The target is a rubrerythrin diiron-binding domain-containing protein from Alkaliphilus oremlandii, and the starting design is a helical minibinder of 94 residues that lies against it mainly through its first helix.

Target sequence: MYTILDLLDKFIDIEEHSYRIYDNIVKTEAVPQAIKAMASVLTREEIRHVRIYKDLKKELEGKDDLAIDFELYDTAHKIVSDFKRRMIHIKIENIDDLLKYTLNFEKDNLAMVIRIQGILVRTLEDEHTKPYVALSKLIEEEKGHIENIEKFID

Starting design: SRIRRLLRRAAKKIAILEQIYEYMTSDQLRDGEPPLTDEEKAGFRIIIAEVRRLIASGREADLREAIRIALRLMAMDSAEIRAHARRVARENGQ

This is the structural model for those sequences.
Amino acid sequence: MYTILDLLDKFIDIEEHSYRIYDNIVKTEAVPQAIKAMASVLTREEIRHVRIYKDLKKELEGKDDLAIDFELYDTAHKIVSDFKRRMIHIKIENIDDLLKYTLNFEKDNLAMVIRIQGILVRTLEDEHTKPYVALSKLIEEEKGHIENIEKFID
Amino acid sequence: SRIRRLLRRAAKKIAILEQIYEYMTSDQLRDGEPPLTDEEKAGFRIIIAEVRRLIASGREADLREAIRIALRLMAMDSAEIRAHARRVARENGQ
Repeated sequence: MYTILDLLDKFIDIEEHSYRIYDNIVKTEAVPQAIKAMASVLTREEIRHVRIYKDLKKELEGKDDLAIDFELYDTAHKIVSDFKRRMIHIKIENIDDLLKYTLNFEKDNLAMVIRIQGILVRTLEDEHTKPYVALSKLIEEEKGHIENIEKFID
Repeated sequence: SRIRRLLRRAAKKIAILEQIYEYMTSDQLRDGEPPLTDEEKAGFRIIIAEVRRLIASGREADLREAIRIALRLMAMDSAEIRAHARRVARENGQ
């Protein structure tokens, strides 16, 4: 049986992968400090998101009504897998490349979570389920993250 | 308008300069790089204050100068920023 906790694990894995990309940039010598500074901001944002998602998991652990229908979960899992395959490793040569990469990643991540939420809804009543409400919290958090990144983009 | 676009661009550049300062004063510096000296901090703060003053004037020439200063720092590595900050601090410590 699959639950919203299993989906949260997948989302956490994506955020931790993104964290490692930015952390590697911070640790790279011989690059402008602007790139390192921005990558450092991005590592802190990813750490904060992972913490929020893990806290949400803790809040939901042991509660009833977390289950996701297997066929809907399988569809959601395929969407997550497709997103992970599209995560490309690009060479970051300047600050604009870094900011474009992270903004595109966060917008695609947001779109993925919204799509998964829509698939889990069979009726309007599903909007009150714990899985639906949990995804709504992630969506609002990702929207805030995008706004924070946009502060630095021309 | 041209002025509004310059204001928005300058605001984003000063935000990046502030992040460079936060990074260079943070615990994330690694591999034995020393913390910024008091002179280097003072110089960097003077640069940020000058960029803010130029932005606050709202004049096109000043906005272009603020952006130019920011772009110059954004291209620097640690050693270059430190040397530049020390020069600025000494020039303004008289």

Every structure here is computed, and every verdict on binding comes from a prediction of the interface rather than a measurement.

Early in helix 1, binder Arg9 and Lys13 form salt bridges with the target's terminal Asp154, while Lys12 hydrogen-bonds to the backbone of target Ile153. Binder Ala15, Ile16 and Gln19 gather around target Phe152, and Ile20 and Tyr23 cover the target helix running from Gln33 to Ser40. Further along the binder, Met74 reaches target Ala34 and Ile95, and Met76, Ser78 and Ile81 surround target Gln33. Each step mutates the best design so far, called the parent.

## Step 1: Tyr23Ala and Arg30Glu

The design carrying Tyr23Ala and Arg30Glu ranks worse than its parent and is dropped. The tyrosine ring on helix 1 spans target Val26, Lys36, Ala37 and Ser40, whereas alanine reaches only Ala37. In the following loop, Glu30 removes a like-charge pairing with target Lys27 but merely grazes Val26 and Ser40. Lost packing probably outweighs any electrostatic relief, although the two mutations cannot be separated.

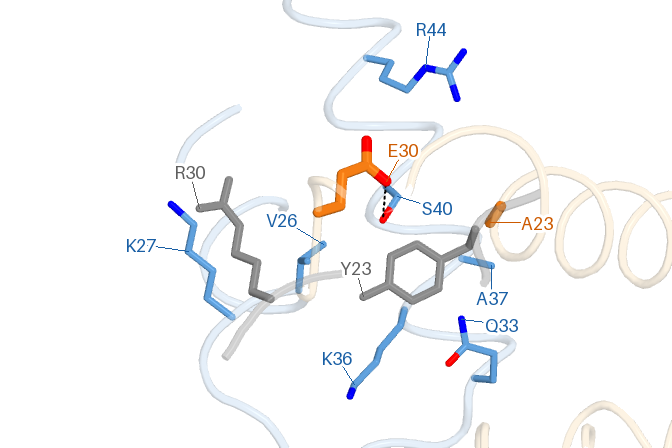
Tyr23Ala and Arg30Glu near target Val26, Lys27, Lys36, Ala37 and Ser40, with old side chains gray, new ones orange and target residues blue. In every panel, a dashed line is a polar contact in that particular model; some don't hold up in repeat predictions, and the text doesn't count them.

## Step 2: Gln19Lys, Ser78Asn and Ile81Val

Together, Gln19Lys, Ser78Asn and Ile81Val are favored by the calculation, and this design becomes the parent. Lys19 lies against target Met38, Val41 and Phe152 as glutamine did, and its longer run of methylene groups may suit these nonpolar neighbors. On helix 4, Asn78 and Val81 both stay against target Gln33. With the partners unchanged, the contacts do not explain the gain.

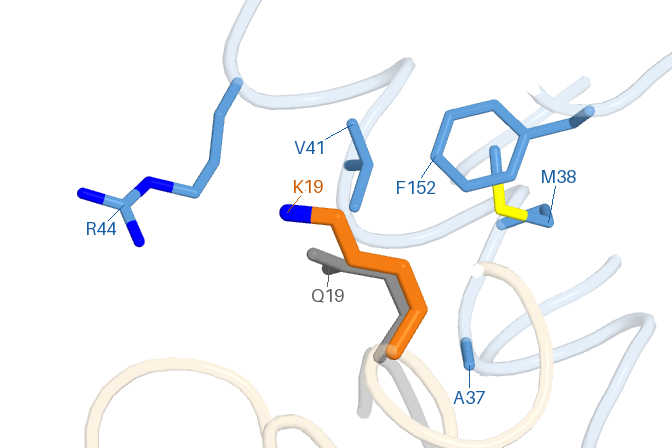
Gln19Lys beside target Met38, Val41 and Phe152.

## Step 3: Met74His and Asn78Asp

Met74His with Asn78Asp is predicted to destabilize the complex severely, so the parent stays. The variant cannot be placed reliably on the target, leaving only the old contacts to reason from. Histidine is stiffer and more polar than the helix 3 methionine that fits against target Ala34 and Ile95, and Asp78 would bring a charge beside target Gln33. Either could be costly.

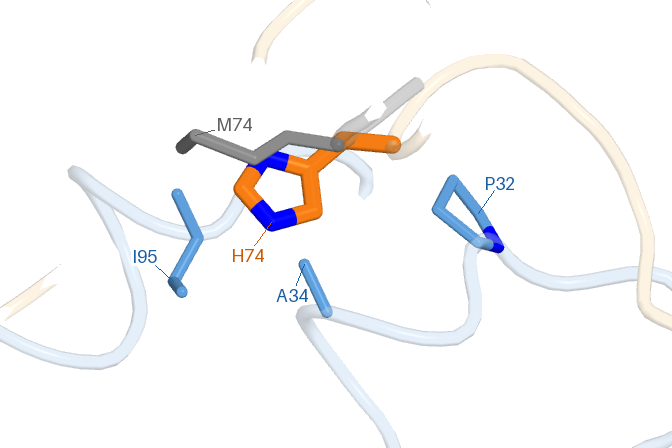
Met74His, laid onto the parent's pose, near target Pro32, Ala34 and Ile95.

## Step 4: Arg9Trp and Asn78Trp

The variant with Arg9Trp and Asn78Trp scores far below the parent and is discarded. Its position on the target is uncertain. Tryptophan cannot reproduce the salt bridge from Arg9 to target Asp154, and a large indole at position 78 may crowd target Gln33.

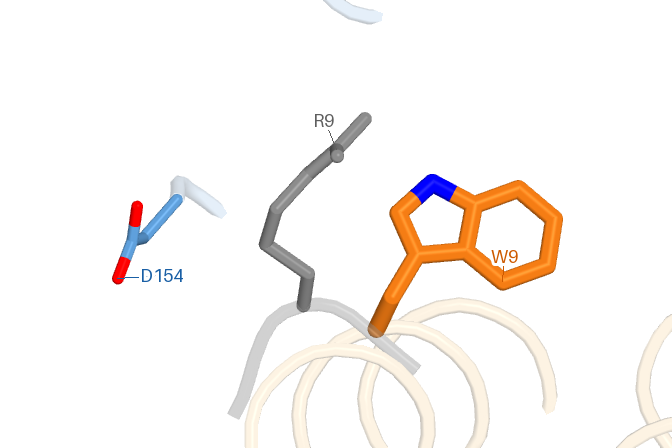
Arg9Trp next to target Asp154.

## Step 5: Lys12Asp, Lys13Arg and Asn78Gln

Lys12Asp, Lys13Arg and Asn78Gln are strongly disfavored by the calculation and are not kept. No dependable binding mode emerges. In the parent, Lys12 lies along target Lys151, Phe152 and Ile153, so aspartate would put a short, acidic side chain near the target's acidic terminus. That seems more disruptive than the conservative changes facing target Asp154 and Gln33, though none is tested alone.

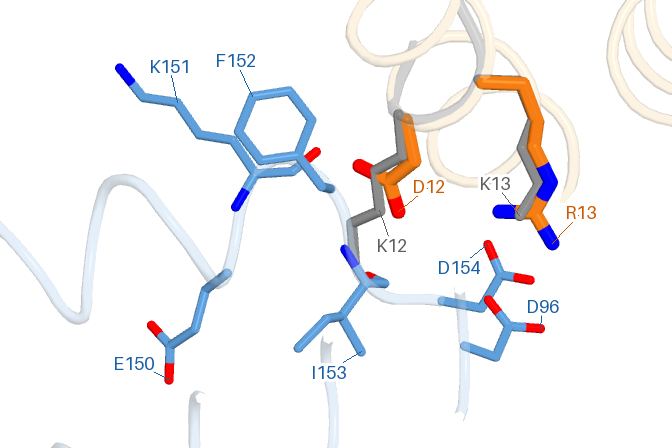
Lys12Asp and Lys13Arg, overlaid on the parent's pose, by target Lys151, Phe152, Ile153 and Asp154.

## Step 6: Ile20Val and Glu33Thr

With Ile20Val and Glu33Thr, the design ranks about level with the parent, which is retained. The smaller valine still meets target Gln33 and Ala34 and also touches Ala37. In the binder's loop, Thr33 gives up glutamate's hydrogen bond to target Gln33 and salt bridge to Lys36. New salt bridges, from binder Asp31 to target Lys36 and binder Arg30 to target Asp23, may compensate.

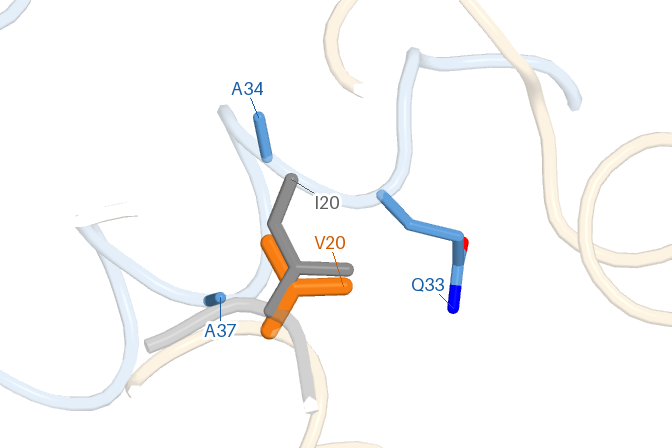
Ile20Val against target Gln33, Ala34 and Ala37.

## Step 7: Arg9Met, Ile20Val and Val81Ala

Combining Arg9Met, Ile20Val and Val81Ala is predicted to diminish binding greatly, and the parent stands. The variant finds no convincing placement. Since Val20 was tolerated in step 6, suspicion falls on the other two mutations: methionine has no charge to offer target Asp154, and alanine provides less surface against target Gln33.

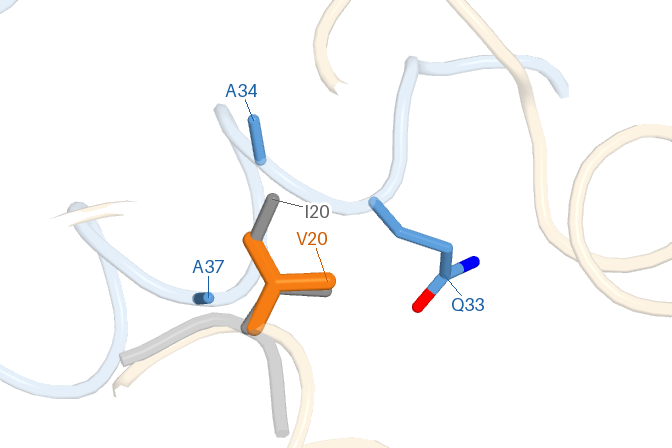
Ile20Val with target Gln33, Ala34 and Ala37 drawn.

## Step 8: Ile20Lys, Met76Val and Val81Ser

A design bearing Ile20Lys, Met76Val and Val81Ser ranks much worse and is set aside. Its pose is unreliable, but all three positions border target Gln33 in the parent. Lysine would bring a charge to the patch around target Ala34, and serine removes nonpolar bulk. Met76 bonds to target Gln33 backbone to backbone, an arrangement that a branched valine might distort.

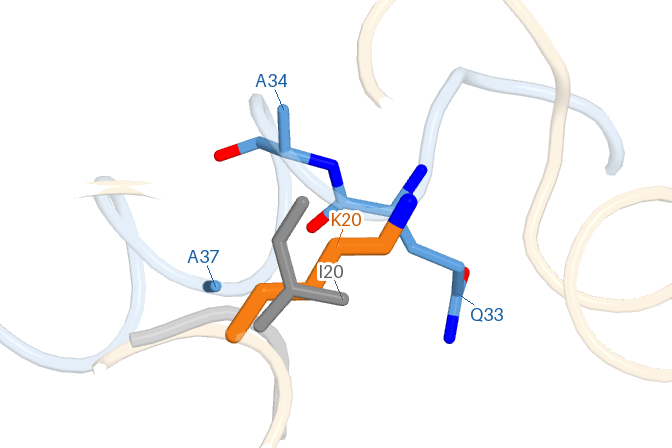
Ile20Lys, placed on the parent's pose, near target Gln33, Ala34 and Ala37.

## Step 9: Ile20Met, Tyr23Ile and Asp77Glu

The calculation heavily disfavors Ile20Met, Tyr23Ile and Asp77Glu, leaving the parent in place. No trustworthy complex is obtained. Isoleucine lacks the flat face that Tyr23 lays over target Lys36, Ala37 and Ser40, and methionine changes the shape presented to target Gln33 and Ala34. Binder Asp77, in a loop, only brushes target Val31, Pro32 and Gln33, so its role is unclear.

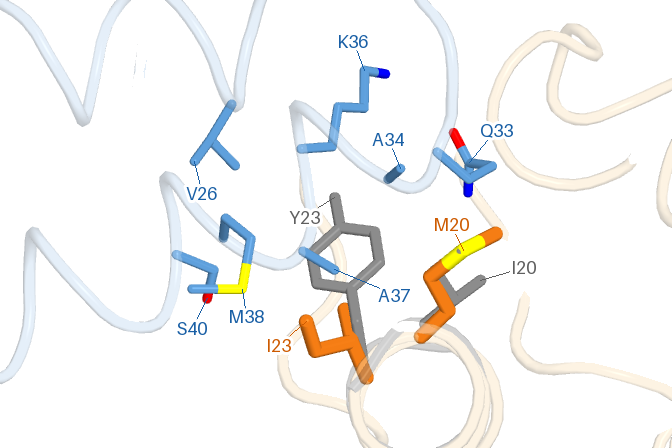
Tyr23Ile and Ile20Met, superimposed on the parent's pose, along target Gln33, Ala34, Lys36, Ala37 and Ser40.

## Step 10: Lys12Arg, Tyr23Asp and Met74Leu

Lys12Arg, Tyr23Asp and Met74Leu together score well below the parent and are rejected. The prediction settles on no clear pose. Arg12 preserves the charge near the target's terminus, and Leu74 stays nonpolar, though branched, opposite target Ile95. Aspartate at 23 is the most drastic change and a plausible cause, replacing a ring over target Ala37 with a small carboxylate.

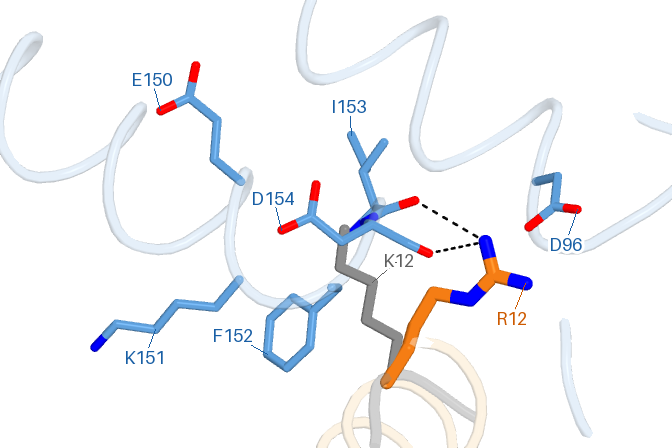
Lys12Arg near target Lys151, Phe152, Ile153 and Asp154.

## Step 11: Arg9Tyr and Asp77Glu

Pairing Arg9Tyr with Asp77Glu is predicted to destabilize the complex markedly, and neither is carried forward. The binder's placement is doubtful. Tyrosine forfeits the salt bridge to target Asp154, while glutamate lengthens an acidic side chain at the rim near target Pro32. Both Asp77Glu variants so far fare poorly, so the loss cannot simply be assigned to position 9.

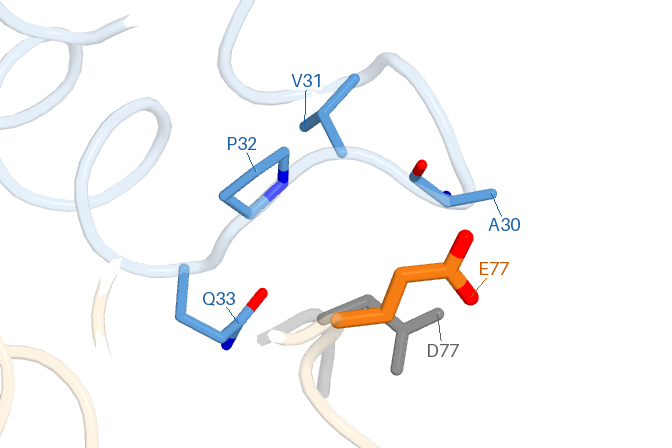
Asp77Glu, laid onto the parent's pose, beside target Val31, Pro32 and Gln33.

## Step 12: Lys19Ser, Leu29Val and Glu33Lys

The set Lys19Ser, Leu29Val and Glu33Lys ranks far worse, so the parent is unchanged. Serine is too short to cover target Met38 and Val41 and only skims Ala37 and Phe152. Val29 loses leucine's contact with target Arg44, and binder Lys33 pairs with target Glu29 instead of Lys36. Binder Asp27 gains a salt bridge to target Arg44, but Arg9 loses its bridge and Lys12 leaves target Lys151 and Phe152, suggesting that helix 1 loosens.

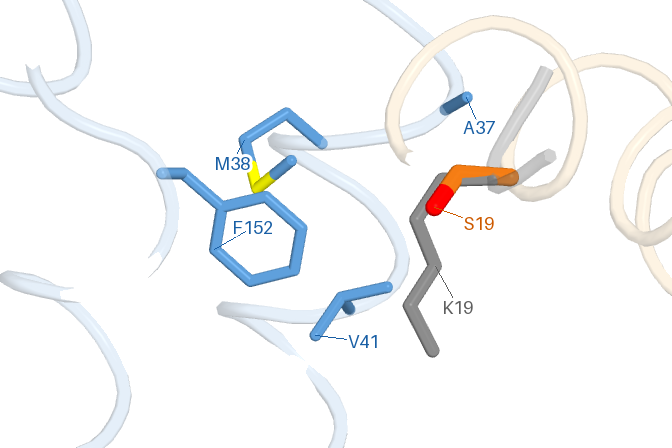
Lys19Ser facing target Ala37, Met38, Val41 and Phe152.

## Step 13: Ile16Leu and Gln28Glu

Ile16Leu and Gln28Glu are predicted to diminish binding sharply and are not adopted. Ile16 bridges target Ile95 and Phe152, whereas leucine keeps Phe152 but trades Ile95 for Met38. In the loop, Glu28 loses what was only a glancing contact with target Arg44. The nonpolar site may therefore be sensitive to where the side chain branches.

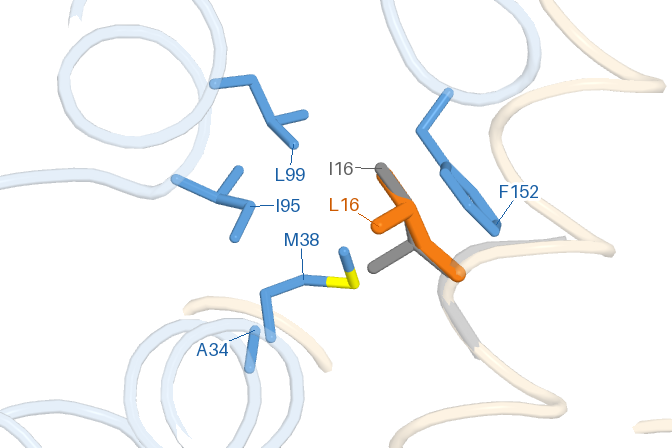
Ile16Leu among target Met38, Ile95 and Phe152.

## Step 14: Lys12Asn, Gln28Glu and Leu29Pro

The design with Lys12Asn, Gln28Glu and Leu29Pro scores about the same as the parent and does not replace it. Asn12 keeps the contact with target Phe152 and the hydrogen bond to the Ile153 backbone, so a positive charge seems dispensable here. Glu28 and Pro29 have no lasting target partner, and Ile16 leaves target Phe152, but binder Arg30 and Asp31 engage target Thr43 and Lys36, respectively. Tolerance of Glu28 here points toward Leu16 as the problem in step 13.

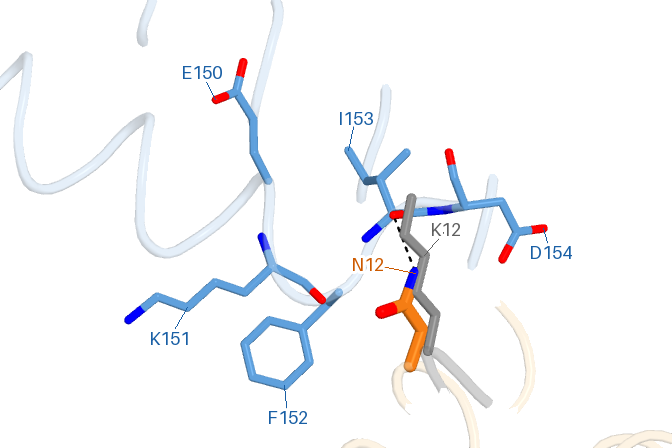
Lys12Asn beside target Lys151, Phe152 and Ile153.

## Step 15: Arg9Ile, Tyr23Leu and Glu33Asp

Arg9Ile, Tyr23Leu and Glu33Asp are jointly disfavored by a wide margin, and the parent remains. With no credible pose, the explanation is tentative. Isoleucine cannot pair with target Asp154, leucine offers no ring to the surface around target Ala37, and the shorter Asp33 may fall short of target Lys36.

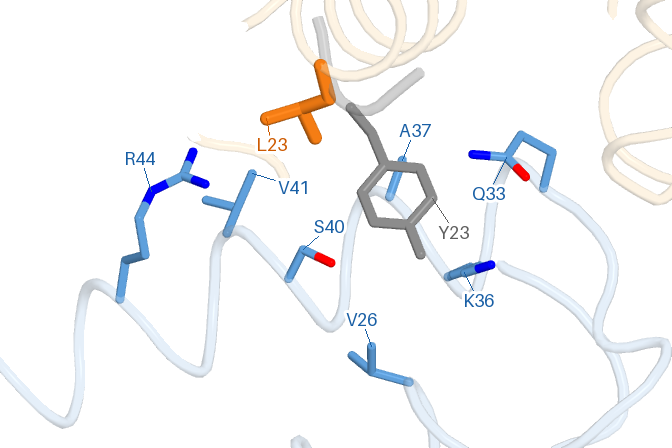
Tyr23Leu near target Lys36, Ala37 and Ser40.

## Step 16: Arg9Asp, Tyr23Arg and Ala75Val

Introducing Arg9Asp, Tyr23Arg and Ala75Val yields a design that ranks much worse and is abandoned. Asp9 no longer engages target Asp154, which it would be expected to repel, and binder Lys12 and Lys13 also lose their polar links to the target's terminus. Arg23 hydrogen-bonds to target Gln33 but brings its positive charge close to target Lys36. Val75, like alanine, hardly meets target Pro32, so the two changes in charge are the likelier causes.

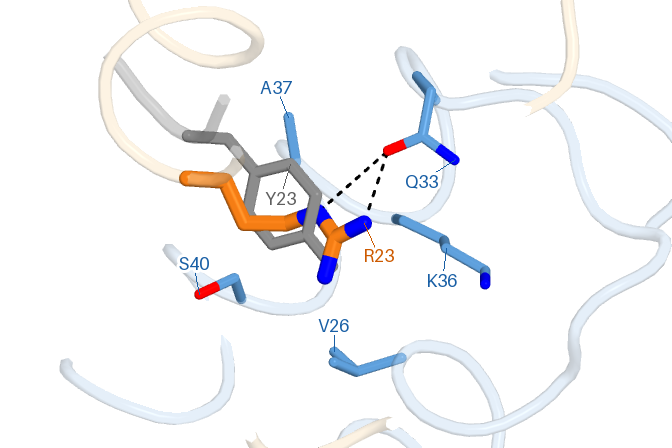
Tyr23Arg near target Gln33, Lys36 and Ala37.

## Step 17: Tyr23Phe and Ala75Arg

Tyr23Phe with Ala75Arg is predicted to boost binding, and this design becomes the parent. Phenylalanine keeps the ring over target Lys36, Ala37 and Ser40 and also reaches Val26, a nonpolar neighbor that may prefer a ring without a hydroxyl. Binder Arg30 gains a hydrogen bond to target Thr43 and Asp31 a salt bridge to target Lys36, although Lys19 now sits near the like-charged target Arg44. Arg75, on helix 3, only grazes target Pro32, so the contacts point to Phe23 without isolating its effect.

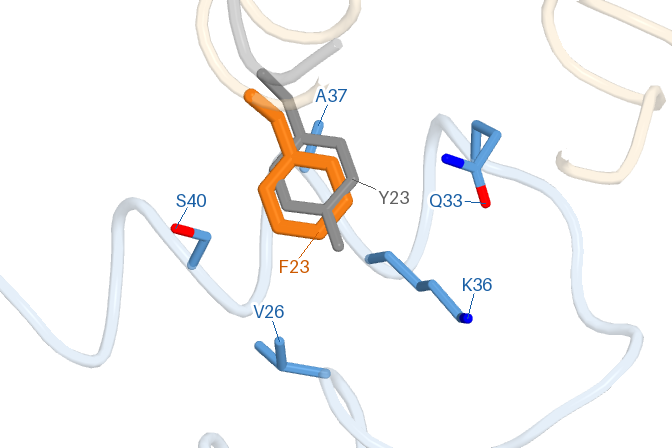
Tyr23Phe over target Val26, Lys36, Ala37 and Ser40.

## Step 18: Ala15Leu and Arg30Glu

The variant combining Ala15Leu and Arg30Glu scores far below the new parent and is discarded. It cannot be positioned with confidence. Ala15 sits directly against target Phe152, where leucine may not fit. Glutamate would relieve the like-charge pairing with target Arg44 but probably sacrifice arginine's hydrogen bonds to target Ser40 and Thr43.

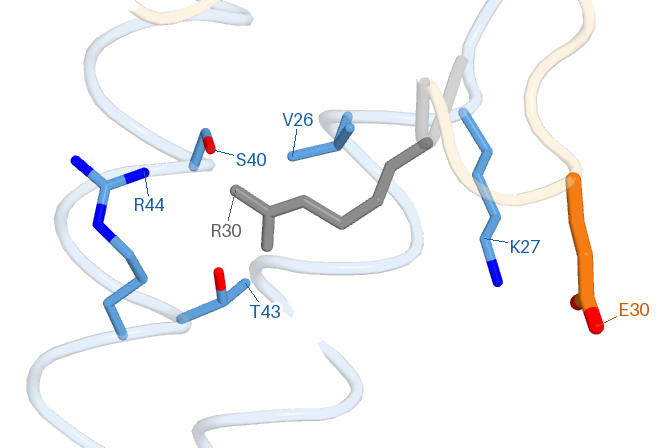
Arg30Glu, overlaid on the parent's pose, near target Ser40, Thr43 and Arg44.

## The resulting design and its target

The best design is that of step 17, carrying Gln19Lys, Tyr23Phe, Ala75Arg, Ser78Asn and Ile81Val. It ranks far better than the start, and its interface is predicted with confidence.

Final design: SRIRRLLRRAAKKIAILEKIYEFMTSDQLRDGEPPLTDEEKAGFRIIIAEVRRLIASGREADLREAIRIALRLMRMDNAEVRAHARRVARENGQ

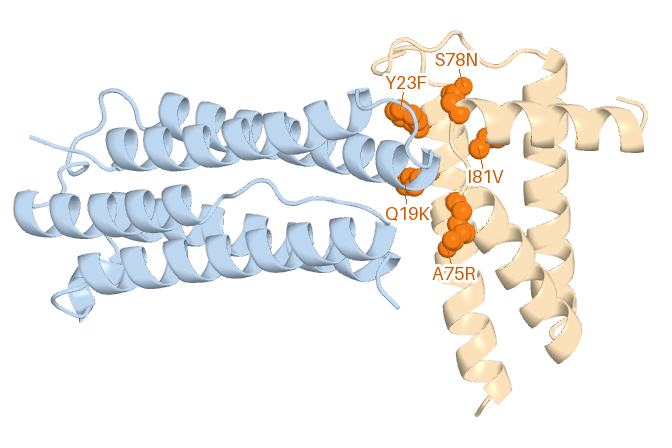
The whole final complex, with the target pale blue, the binder pale orange and side chains that differ from the start as orange spheres.

Because mutations always came in groups, the preferences at individual positions are inferences. The predictions favor a closely fitted helix 1: small Ala15 against target Phe152, Ile16 against target Ile95, a long side chain such as Lys19 over target Met38 and Val41, and isoleucine or valine at 20. Position 23 appears to want an aromatic ring across target Val26, Lys36, Ala37 and Ser40, as every nonaromatic replacement came in a lower-ranking design.

Around this core, the predictions favor a hydrogen-bond donor such as lysine or asparagine at 12, Lys13 opposite target Asp154, and Arg30 and Asp31 in the loop. Arg9 is also worth keeping, since every variant lacking it fared poorly, although its salt bridge is absent from the final model. Met74 covers target Ala34 and Ile95, while the Met76 backbone, Asn78 and Val81 enclose target Gln33. Binder positions 28, 29 and 33 seem more forgiving. The calculations argue against acidic residues facing the target's terminus, glutamate at 30, extra bulk at 15, leucine at 16, and very small side chains at 19, 23 or 81.